Biochemist: What surface does the antibody cover on this bacterial DUF2945 domain-containing protein? These are the sequences, with each chain numbered sequentially.

Target: MPQEFRRGDRVEWNFRGRRVVGKVRKRLTARTEVAGQVVAASKDDPRYLVRSEKTGKETVRRPSGLTKLS

Starting Fv: VH: QVQLQQPGAELVQPGTSVRLSCKASGYTFTDYYMHWVKQRPGQGLEWIGEIDSEDGDTNYNEKFKTKATLTVDKSSSTAYMQLSSLTSEDSAVYYCTRDDYFIEFPDYWGQGTLVTVSA VL: DIQMTQSPASLSASVGETVTITCRASGNVGSYLAWYQQKQGKSPQLLVYNADTLEDGVPSRFSGSESGTQYSLKINSLQPEDFGSYYCQHDHKIPLTFGSGTKLELK

Co-folded model of the target and the binder:
Amino acid sequence: MPQEFRRGDRVEWNFRGRRVVGKVRKRLTARTEVAGQVVAASKDDPRYLVRSEKTGKETVRRPSGLTKLS
Amino acid sequence: QVQLQQPGAELVQPGTSVRLSCKASGYTFTDYYMHWVKQRPGQGLEWIGEIDSEDGDTNYNEKFKTKATLTVDKSSSTAYMQLSSLTSEDSAVYYCTRDDYFIEFPDYWGQGTLVTVSA
Amino acid sequence: DIQMTQSPASLSASVGETVTITCRASGNVGSYLAWYQQKQGKSPQLLVYNADTLEDGVPSRFSGSESGTQYSLKINSLQPEDFGSYYCQHDHKIPLTFGSGTKLELK
Repeated sequence: MPQEFRRGDRVEWNFRGRRVVGKVRKRLTARTEVAGQVVAASKDDPRYLVRSEKTGKETVRRPSGLTKLS
Repeated sequence: QVQLQQPGAELVQPGTSVRLSCKASGYTFTDYYMHWVKQRPGQGLEWIGEIDSEDGDTNYNEKFKTKATLTVDKSSSTAYMQLSSLTSEDSAVYYCTRDDYFIEFPDYWGQGTLVTVSA
Repeated sequence: DIQMTQSPASLSASVGETVTITCRASGNVGSYLAWYQQKQGKSPQLLVYNADTLEDGVPSRFSGSESGTQYSLKINSLQPEDFGSYYCQHDHKIPLTFGSGTKLELK
């Protein structure tokens, strides 16, 4: 099973070799538009909207691209 | 409508420098990175580097670290790349391309500037 | 640096055929992979990002996929406007690198 995350989980991800820390904002399980961009999510292939703690900027990651922090 | 306007061509002499411009419109300039990419005629694409339009922070391909200098002017929404010590190997089309913070890939490209370094 | 090995270098096909172009990464780039189309005399245009996500406005006959360090762009039922060059590109770490390209020509 892919790892599941919840809104508010503190996570880290990779941006061009840099470690970014932020929080999960939303779990996406259907094709949808976020920030003017299509996110091709599905129930079998979920995506997570994440927000950087440092910059407040948002992006989307697969479960495999996120690591939950304690 | 997003646009990245570049001059069509620059004819320059060996050993000199040139500064290429990329004027952005139709979006919030400081919300995006700007990348520069080199393409020699009939050849593939080489990434030169990126600049954060917000704070001017840069990352370069090591191959181009002493060749190229990236800057931005936020007041005019313009990115610049200076190429120094020009040789015939620098003759190419140079693209600017914006990188959306959300998708994190270049999504719109300028039309490119053809730089010709005359012998 | 991560090298992107793209194949084939050139491909001849007819309108209506289905083609697949591949890239192999020399190291793990995860889903940080994009595909671009470049028509003769034009700048590249983004087709696919995050390995499998179509850019807005790109026809659904295009699809991207990944398996390990191998990435594929599939074009179903080629149209006349699909002929040109295709490049993959990773964004996993600096430097960003492109594949060497695939020239797709009308047979």

Structural biologist: It covers several strands and their adjoining loops, rich in positive charge from Arg16, Arg18, Arg47, Lys57, Arg61 and Arg62. Phe15, Val34 and Val60 offer nonpolar surface. Antibody residues carry VH or VL here, and all others are the target's. The structures are models, and every verdict on binding is a prediction drawn from them rather than a measurement.

Biochemist: The first trial is VH D57N/VL S31T. How does it compare with its parent, the best design so far?

Structural biologist: Predicted binding is about the same. In the parent, VH Asp57 in CDR-H2 only grazes Arg18, while VL Ser31 in CDR-L1 hydrogen-bonds to Arg62. Both edits are conservative, but the variant has no reliable pose to show what survives. The parent stays.

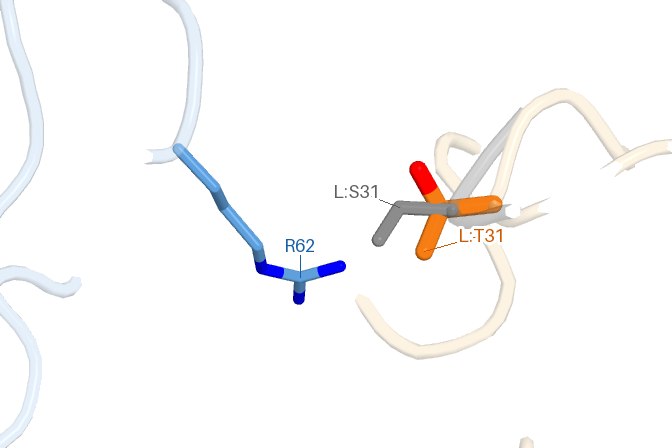
VL S31T is shown beside Arg62, with the old side chain gray, the new one orange and target residues blue. Here and below, any dashes link polar atoms that lie close in one sampled model; the text counts only contacts that most of the models share.

Biochemist: What about VH I103F/F105M, in CDR-H3?

Structural biologist: It is predicted to bind worse and is dropped. In the parent, VH Ile103 rests against Gln37 and VH Phe105 skims Arg16. A ring at VH 103 may fit less well, but the variant's placement is too uncertain to tell.

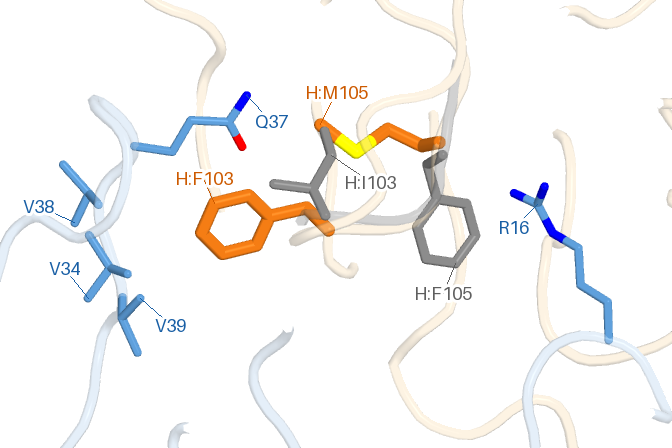
VH I103F/F105M is shown with Arg16, Val34, Gln37, Val38 and Val39.

Biochemist: And VH F102Y/VL T53I?

Structural biologist: That is a predicted loss, so the parent stands. VH Phe102 in CDR-H3 lies against a largely nonpolar patch including Val34, Ala35, Val39 and Val60, where an added hydroxyl could be awkward. VL Thr53 in CDR-L2 sits at the fringe of Val38, Ala40 and Arg47. Without a dependable pose, either edit could be responsible.

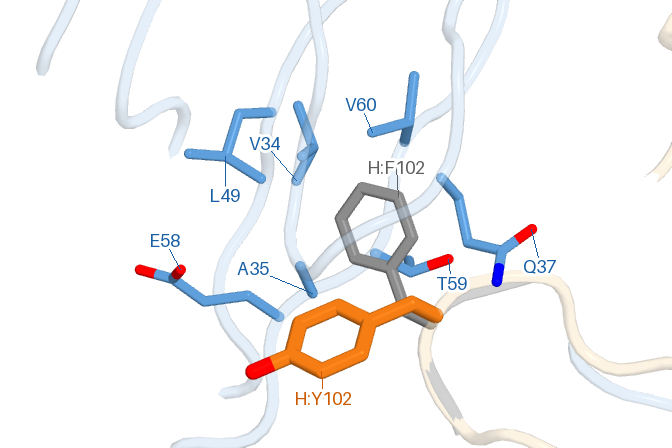
VH F102Y is shown among residues including Val34, Ala35, Thr59 and Val60.

Biochemist: What happens with VH F102L/VL T53D?

Structural biologist: Predicted affinity rises sharply, and this becomes the parent. VH Leu102 covers less surface than phenylalanine, but still lies against Val34, Gln37, Thr59 and Val60. It keeps the backbone hydrogen bond to Thr59 and adds a backbone-to-backbone bond with Val60, suggesting that the smaller side chain lets the loop settle against the strand.

VL Asp53 turns a marginal contact into salt bridges with Arg47 and Arg62. Elsewhere, VH His35 bonds to Arg16 and VH Glu104 pairs with Lys57, while hydrogen bonds from VL Ser31 and VL Tyr49 are lost. The credit belongs to the pair of edits.

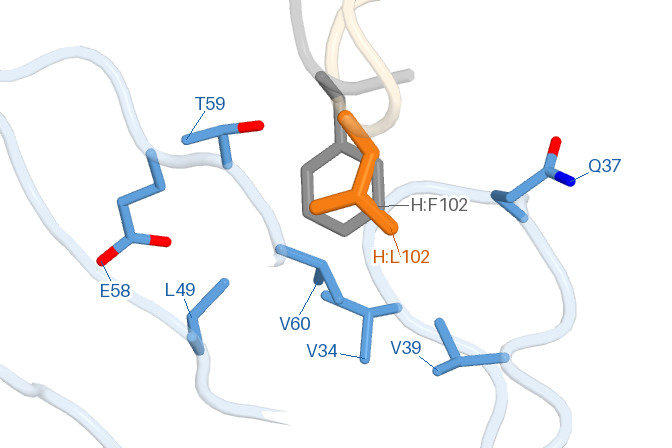
VH F102L is shown among residues including Val34, Gln37, Thr59 and Val60.

Biochemist: How does VH L102F/VL D53I fare?

Structural biologist: Predicted binding is much weaker, and the parent is kept. Isoleucine cannot replace the salt bridges from VL Asp53 to Arg47 and Arg62, and the returning ring may disturb the backbone pairing with Val60. Both are inferences, since the variant has no trustworthy pose.

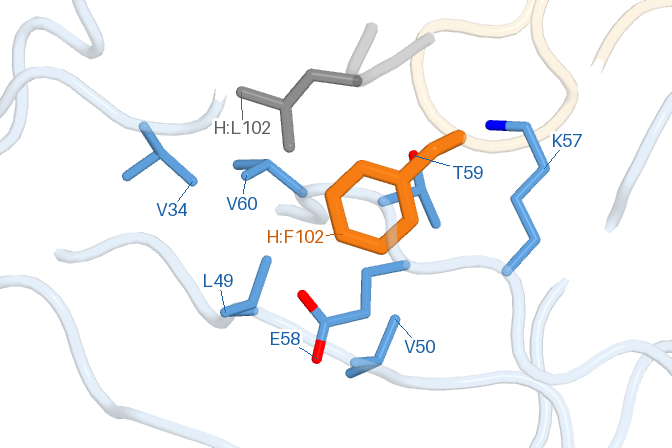
VH L102F, laid onto the parent's pose, is shown with residues including Val34, Thr59 and Val60.

Biochemist: Next is VH D99Y/VL E55Q.

Structural biologist: It is inferior by the score and is set aside. VH Asp99 in CDR-H3 forms a salt bridge with Arg16, where tyrosine offers only a neutral hydrogen bond. In CDR-L2, VL Glu55 bonds to Gln37, which glutamine hardly reaches. VH Tyr33 also leaves Phe15 and VH His35 releases Arg16. New contacts, including VH Asp52 with Lys57, apparently do not compensate.

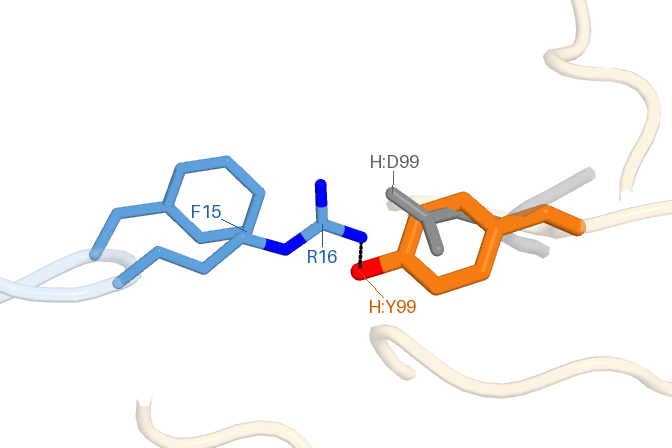
VH D99Y is shown beside Phe15 and Arg16.

Biochemist: What does VH D100N/Y101P do?

Structural biologist: It is predicted to bind better and becomes the parent. In CDR-H3, VH Asp100 only brushes Gln37, whereas asparagine, whose amide can donate as well as accept, hydrogen-bonds to it. VH Pro101 gives up the tyrosine's packing and backbone bond with Lys57 for a backbone bond to Thr59. Proline may also steady the loop. Lys57 loses VH Glu104 but gains VH Asp52 and VH Tyr33 as partners.

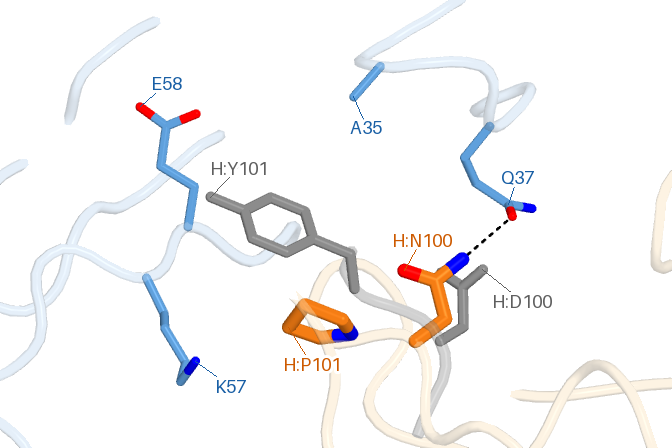
VH D100N/Y101P is shown with Ala35, Gln37, Lys57 and Glu58.

Biochemist: And VL Y32D/D91N?

Structural biologist: This is a predicted gain, and both edits carry forward, although the local contacts do not explain it. VL Tyr32 in CDR-L1 packs against and bonds to Arg61, while aspartate merely grazes Asn14. VL Asn91 in CDR-L3 surrenders the aspartate's salt bridge to Arg16. The benefit may lie elsewhere, as VL Asp56 now pairs with Arg31 and VL Ile94 settles against Arg16.

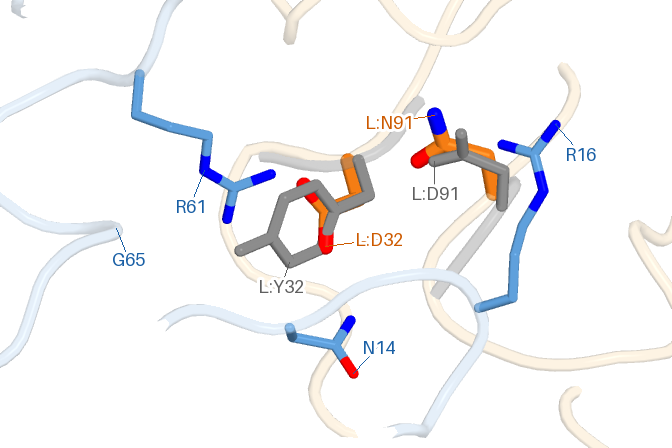
VL Y32D/D91N is shown with Asn14, Arg16, Arg61 and Gly65.

Biochemist: What about VL D52A/D53Y, in CDR-L2?

Structural biologist: Predicted affinity falls, so the parent remains. VL Ala52 loses the aspartate's salt bridge to Arg62. VL Tyr53 lies against Arg47 and Arg62 and hydrogen-bonds to them and to Asp45, but no longer offers a charge. VL Glu66 picks up Arg62, while VL Tyr49 releases Gln37. These arginines seem to prefer nearby carboxylates to broader neutral contact.

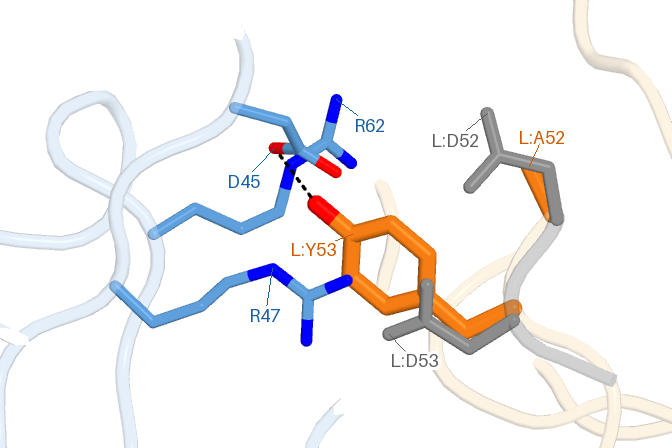
VL D52A/D53Y is shown with Asp45, Arg47 and Arg62.

Biochemist: How about VH I103S/VL I94D?

Structural biologist: The pair is predicted to bind worse and is not kept. Serine loses the hold of VH Ile103 on Gln37, and the neighboring VH Leu102 loses its backbone bond with Val60. In CDR-L3, VL Ile94 leans on Arg16, but aspartate scarcely meets it. Putting an acid near an arginine does not guarantee a salt bridge.

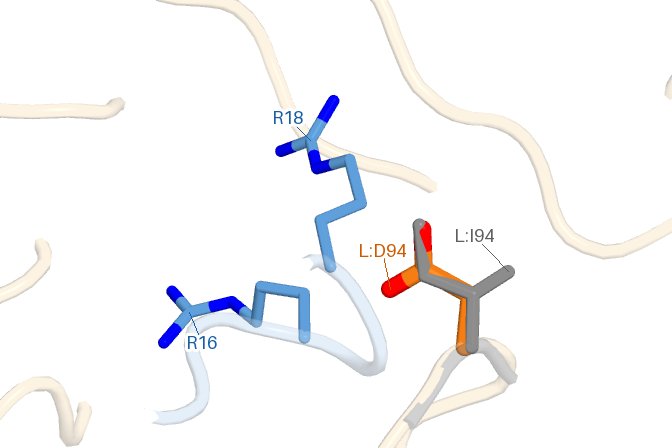
VL I94D is shown beside Arg16 and Arg18.

Biochemist: Then comes VH E50W/VL D56M.

Structural biologist: Predicted affinity is essentially unchanged, and the parent stays. In CDR-H2, tryptophan trades the salt bridge from VH Glu50 to Arg16 for packing against Phe15 and Arg16. In CDR-L2, methionine keeps the contact of VL Asp56 with Val38 but loses its bridge to Arg31. The VH His35 bond to Arg16 also goes. The new packing may offset these losses.

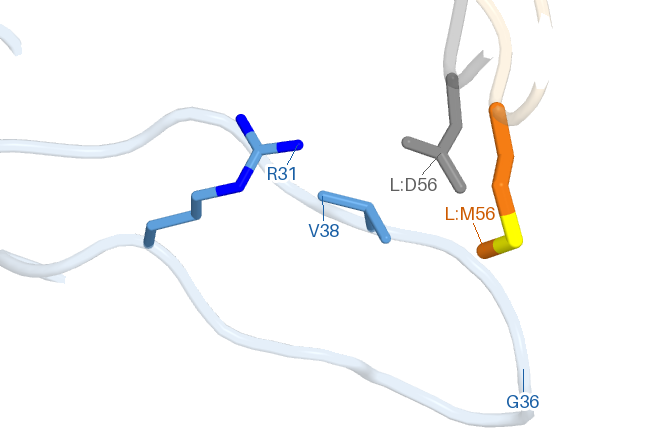
VL D56M is shown with Arg31, Gly36 and Val38.

Biochemist: And VL E55D/I94V?

Structural biologist: The two designs are about level by the score, so neither edit is adopted. Either acid at VL 55 only skims Gln37 in this setting. VL Val94 draws back from Arg16 compared with isoleucine, suggesting that this packing is dispensable.

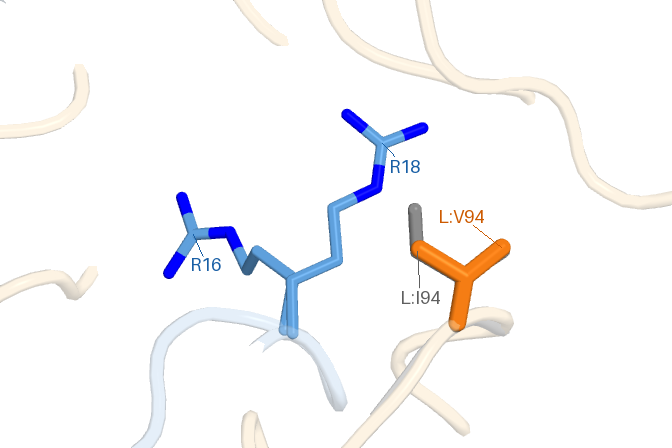
VL I94V is shown beside Arg16 and Arg18.

Biochemist: What comes of VH D99E/I103T?

Structural biologist: A predicted loss, leaving the parent in place. VH Glu99 still bridges to Arg16 and VH Thr103 still meets Gln37, but VH Glu104 loses its backbone bond to Arg16. The longer acid or the more polar threonine may shift the loop, so keeping the same partners need not preserve the fit.

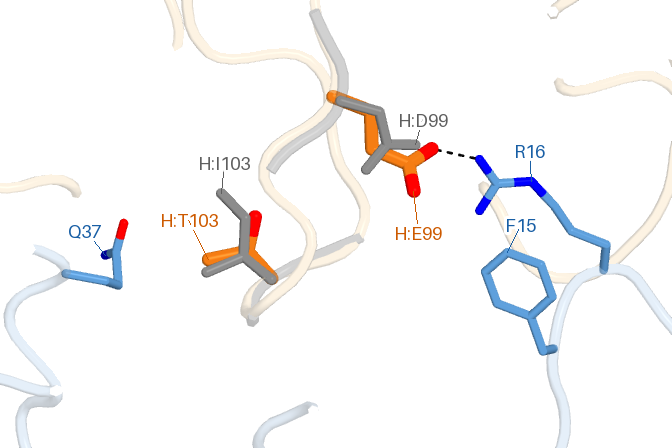
VH D99E/I103T is shown with Phe15, Arg16 and Gln37.

Biochemist: What about VH D99Y/L102W?

Structural biologist: It is predicted to bind far worse and is discarded. VH Tyr99 packs against and bonds to Arg16, without the salt bridge. VH Trp102 touches Ala35 and Thr59 but loses leucine's contacts with Val34 and Gln37, along with the backbone bonds to Thr59 and Val60. VH Glu104 also loses its Phe15 packing and Arg16 backbone bond. The added bulk probably unseats CDR-H3.

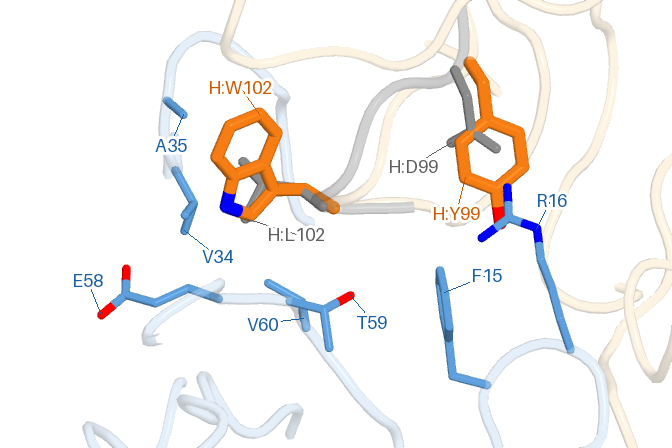
VH D99Y/L102W is shown with residues including Phe15, Arg16, Ala35 and Thr59.

Biochemist: How does VH L102F/VL D56Y compare?

Structural biologist: Predicted affinity falls steeply, and the parent holds. VH Phe102 touches more of the patch than leucine, yet the backbone bond with Val60 disappears, as do the bonds from VH Asn100 to Gln37 and VH Pro101 to Thr59. VL Tyr56 gives up Arg31 and Val38 and just brushes Gly36. The Arg31 bridge also goes in the neutral methionine trial, so I suspect the ring at VH 102, though no trial isolates it.

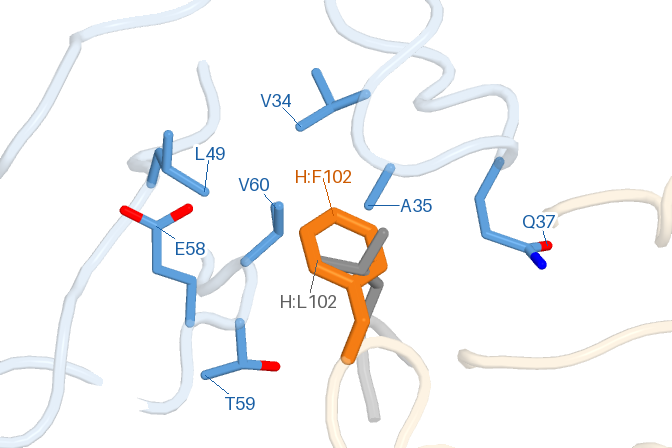
VH L102F is shown among residues including Val34, Gln37, Thr59 and Val60.

Biochemist: And VH E50D/VL Y49T?

Structural biologist: There is no appreciable predicted change, and the parent is retained. The shorter VH Asp50 still bridges to Arg16. Threonine at framework position VL 49 loses the tyrosine's hydrogen bond to Gln37, while a new salt bridge from VH Asp57 to Arg18 may balance that.

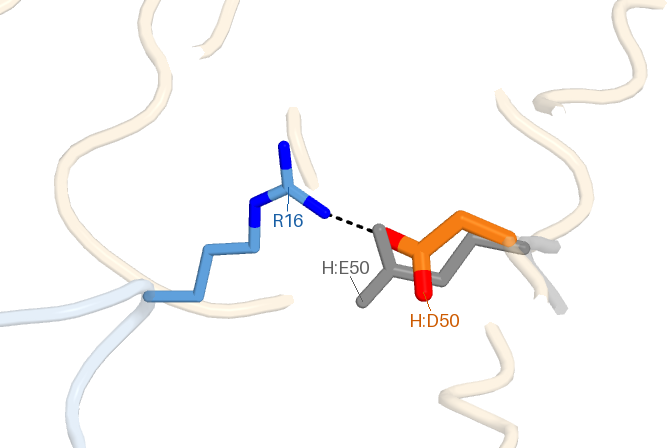
VH E50D is shown beside Arg16.

Biochemist: What does VL N50W/N91Q do?

Structural biologist: Predicted binding is weaker, so the edits are dropped. VL Trp50 in CDR-L2 keeps asparagine's backbone bond to Arg62 and adds packing against Arg47, Val60 and Arg62. VL Gln91 reaches far enough to hydrogen-bond to Arg16, though VL Ile94 slips away from it. These mostly added contacts do not account for the result.

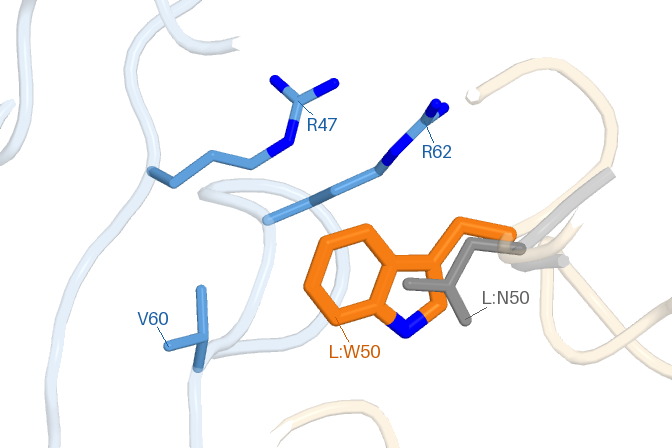
VL N50W is shown with Arg47, Val60 and Arg62.

Biochemist: Which design is best overall?

Structural biologist: The one carrying VH D100N/Y101P/F102L and VL Y32D/T53D/D91N. It is predicted to bind far better than the start, and its interface is modeled with confidence.

Final Fv: VH: QVQLQQPGAELVQPGTSVRLSCKASGYTFTDYYMHWVKQRPGQGLEWIGEIDSEDGDTNYNEKFKTKATLTVDKSSSTAYMQLSSLTSEDSAVYYCTRDNPLIEFPDYWGQGTLVTVSA VL: DIQMTQSPASLSASVGETVTITCRASGNVGSDLAWYQQKQGKSPQLLVYNADDLEDGVPSRFSGSESGTQYSLKINSLQPEDFGSYYCQHNHKIPLTFGSGTKLELK

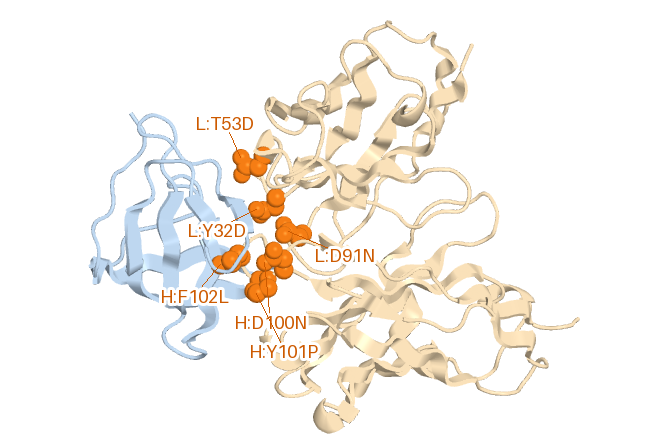
The final complex is shown with the target pale blue, the binder pale orange and side chains that differ from the start as orange spheres.

Biochemist: So what does this target want from a binder?

Structural biologist: With the caution that every edit comes paired, the predictions favor a CDR-H3 seated along the Thr59 and Val60 backbone. That means a compact hydrophobic leucine at VH 102, preceded by asparagine bonding to Gln37 and a proline, and followed by isoleucine resting on Gln37. Around it they favor well-placed acids: VH Asp99 for Arg16, VH Glu104 for Arg61, and VL Asp52 and VL Asp53 for the Arg47 and Arg62 patch. VH 50 and VL 55 appear more tolerant, and the acid at VL 91 can go when VL 32 changes with it.

They disfavor aromatic rings at VH 99 or VH 102, replacing VH Ile103, and stripping the charge from VL 52 and VL 53. Above all, avoid bulk that adds contact at the expense of the backbone bonds holding CDR-H3 against the target.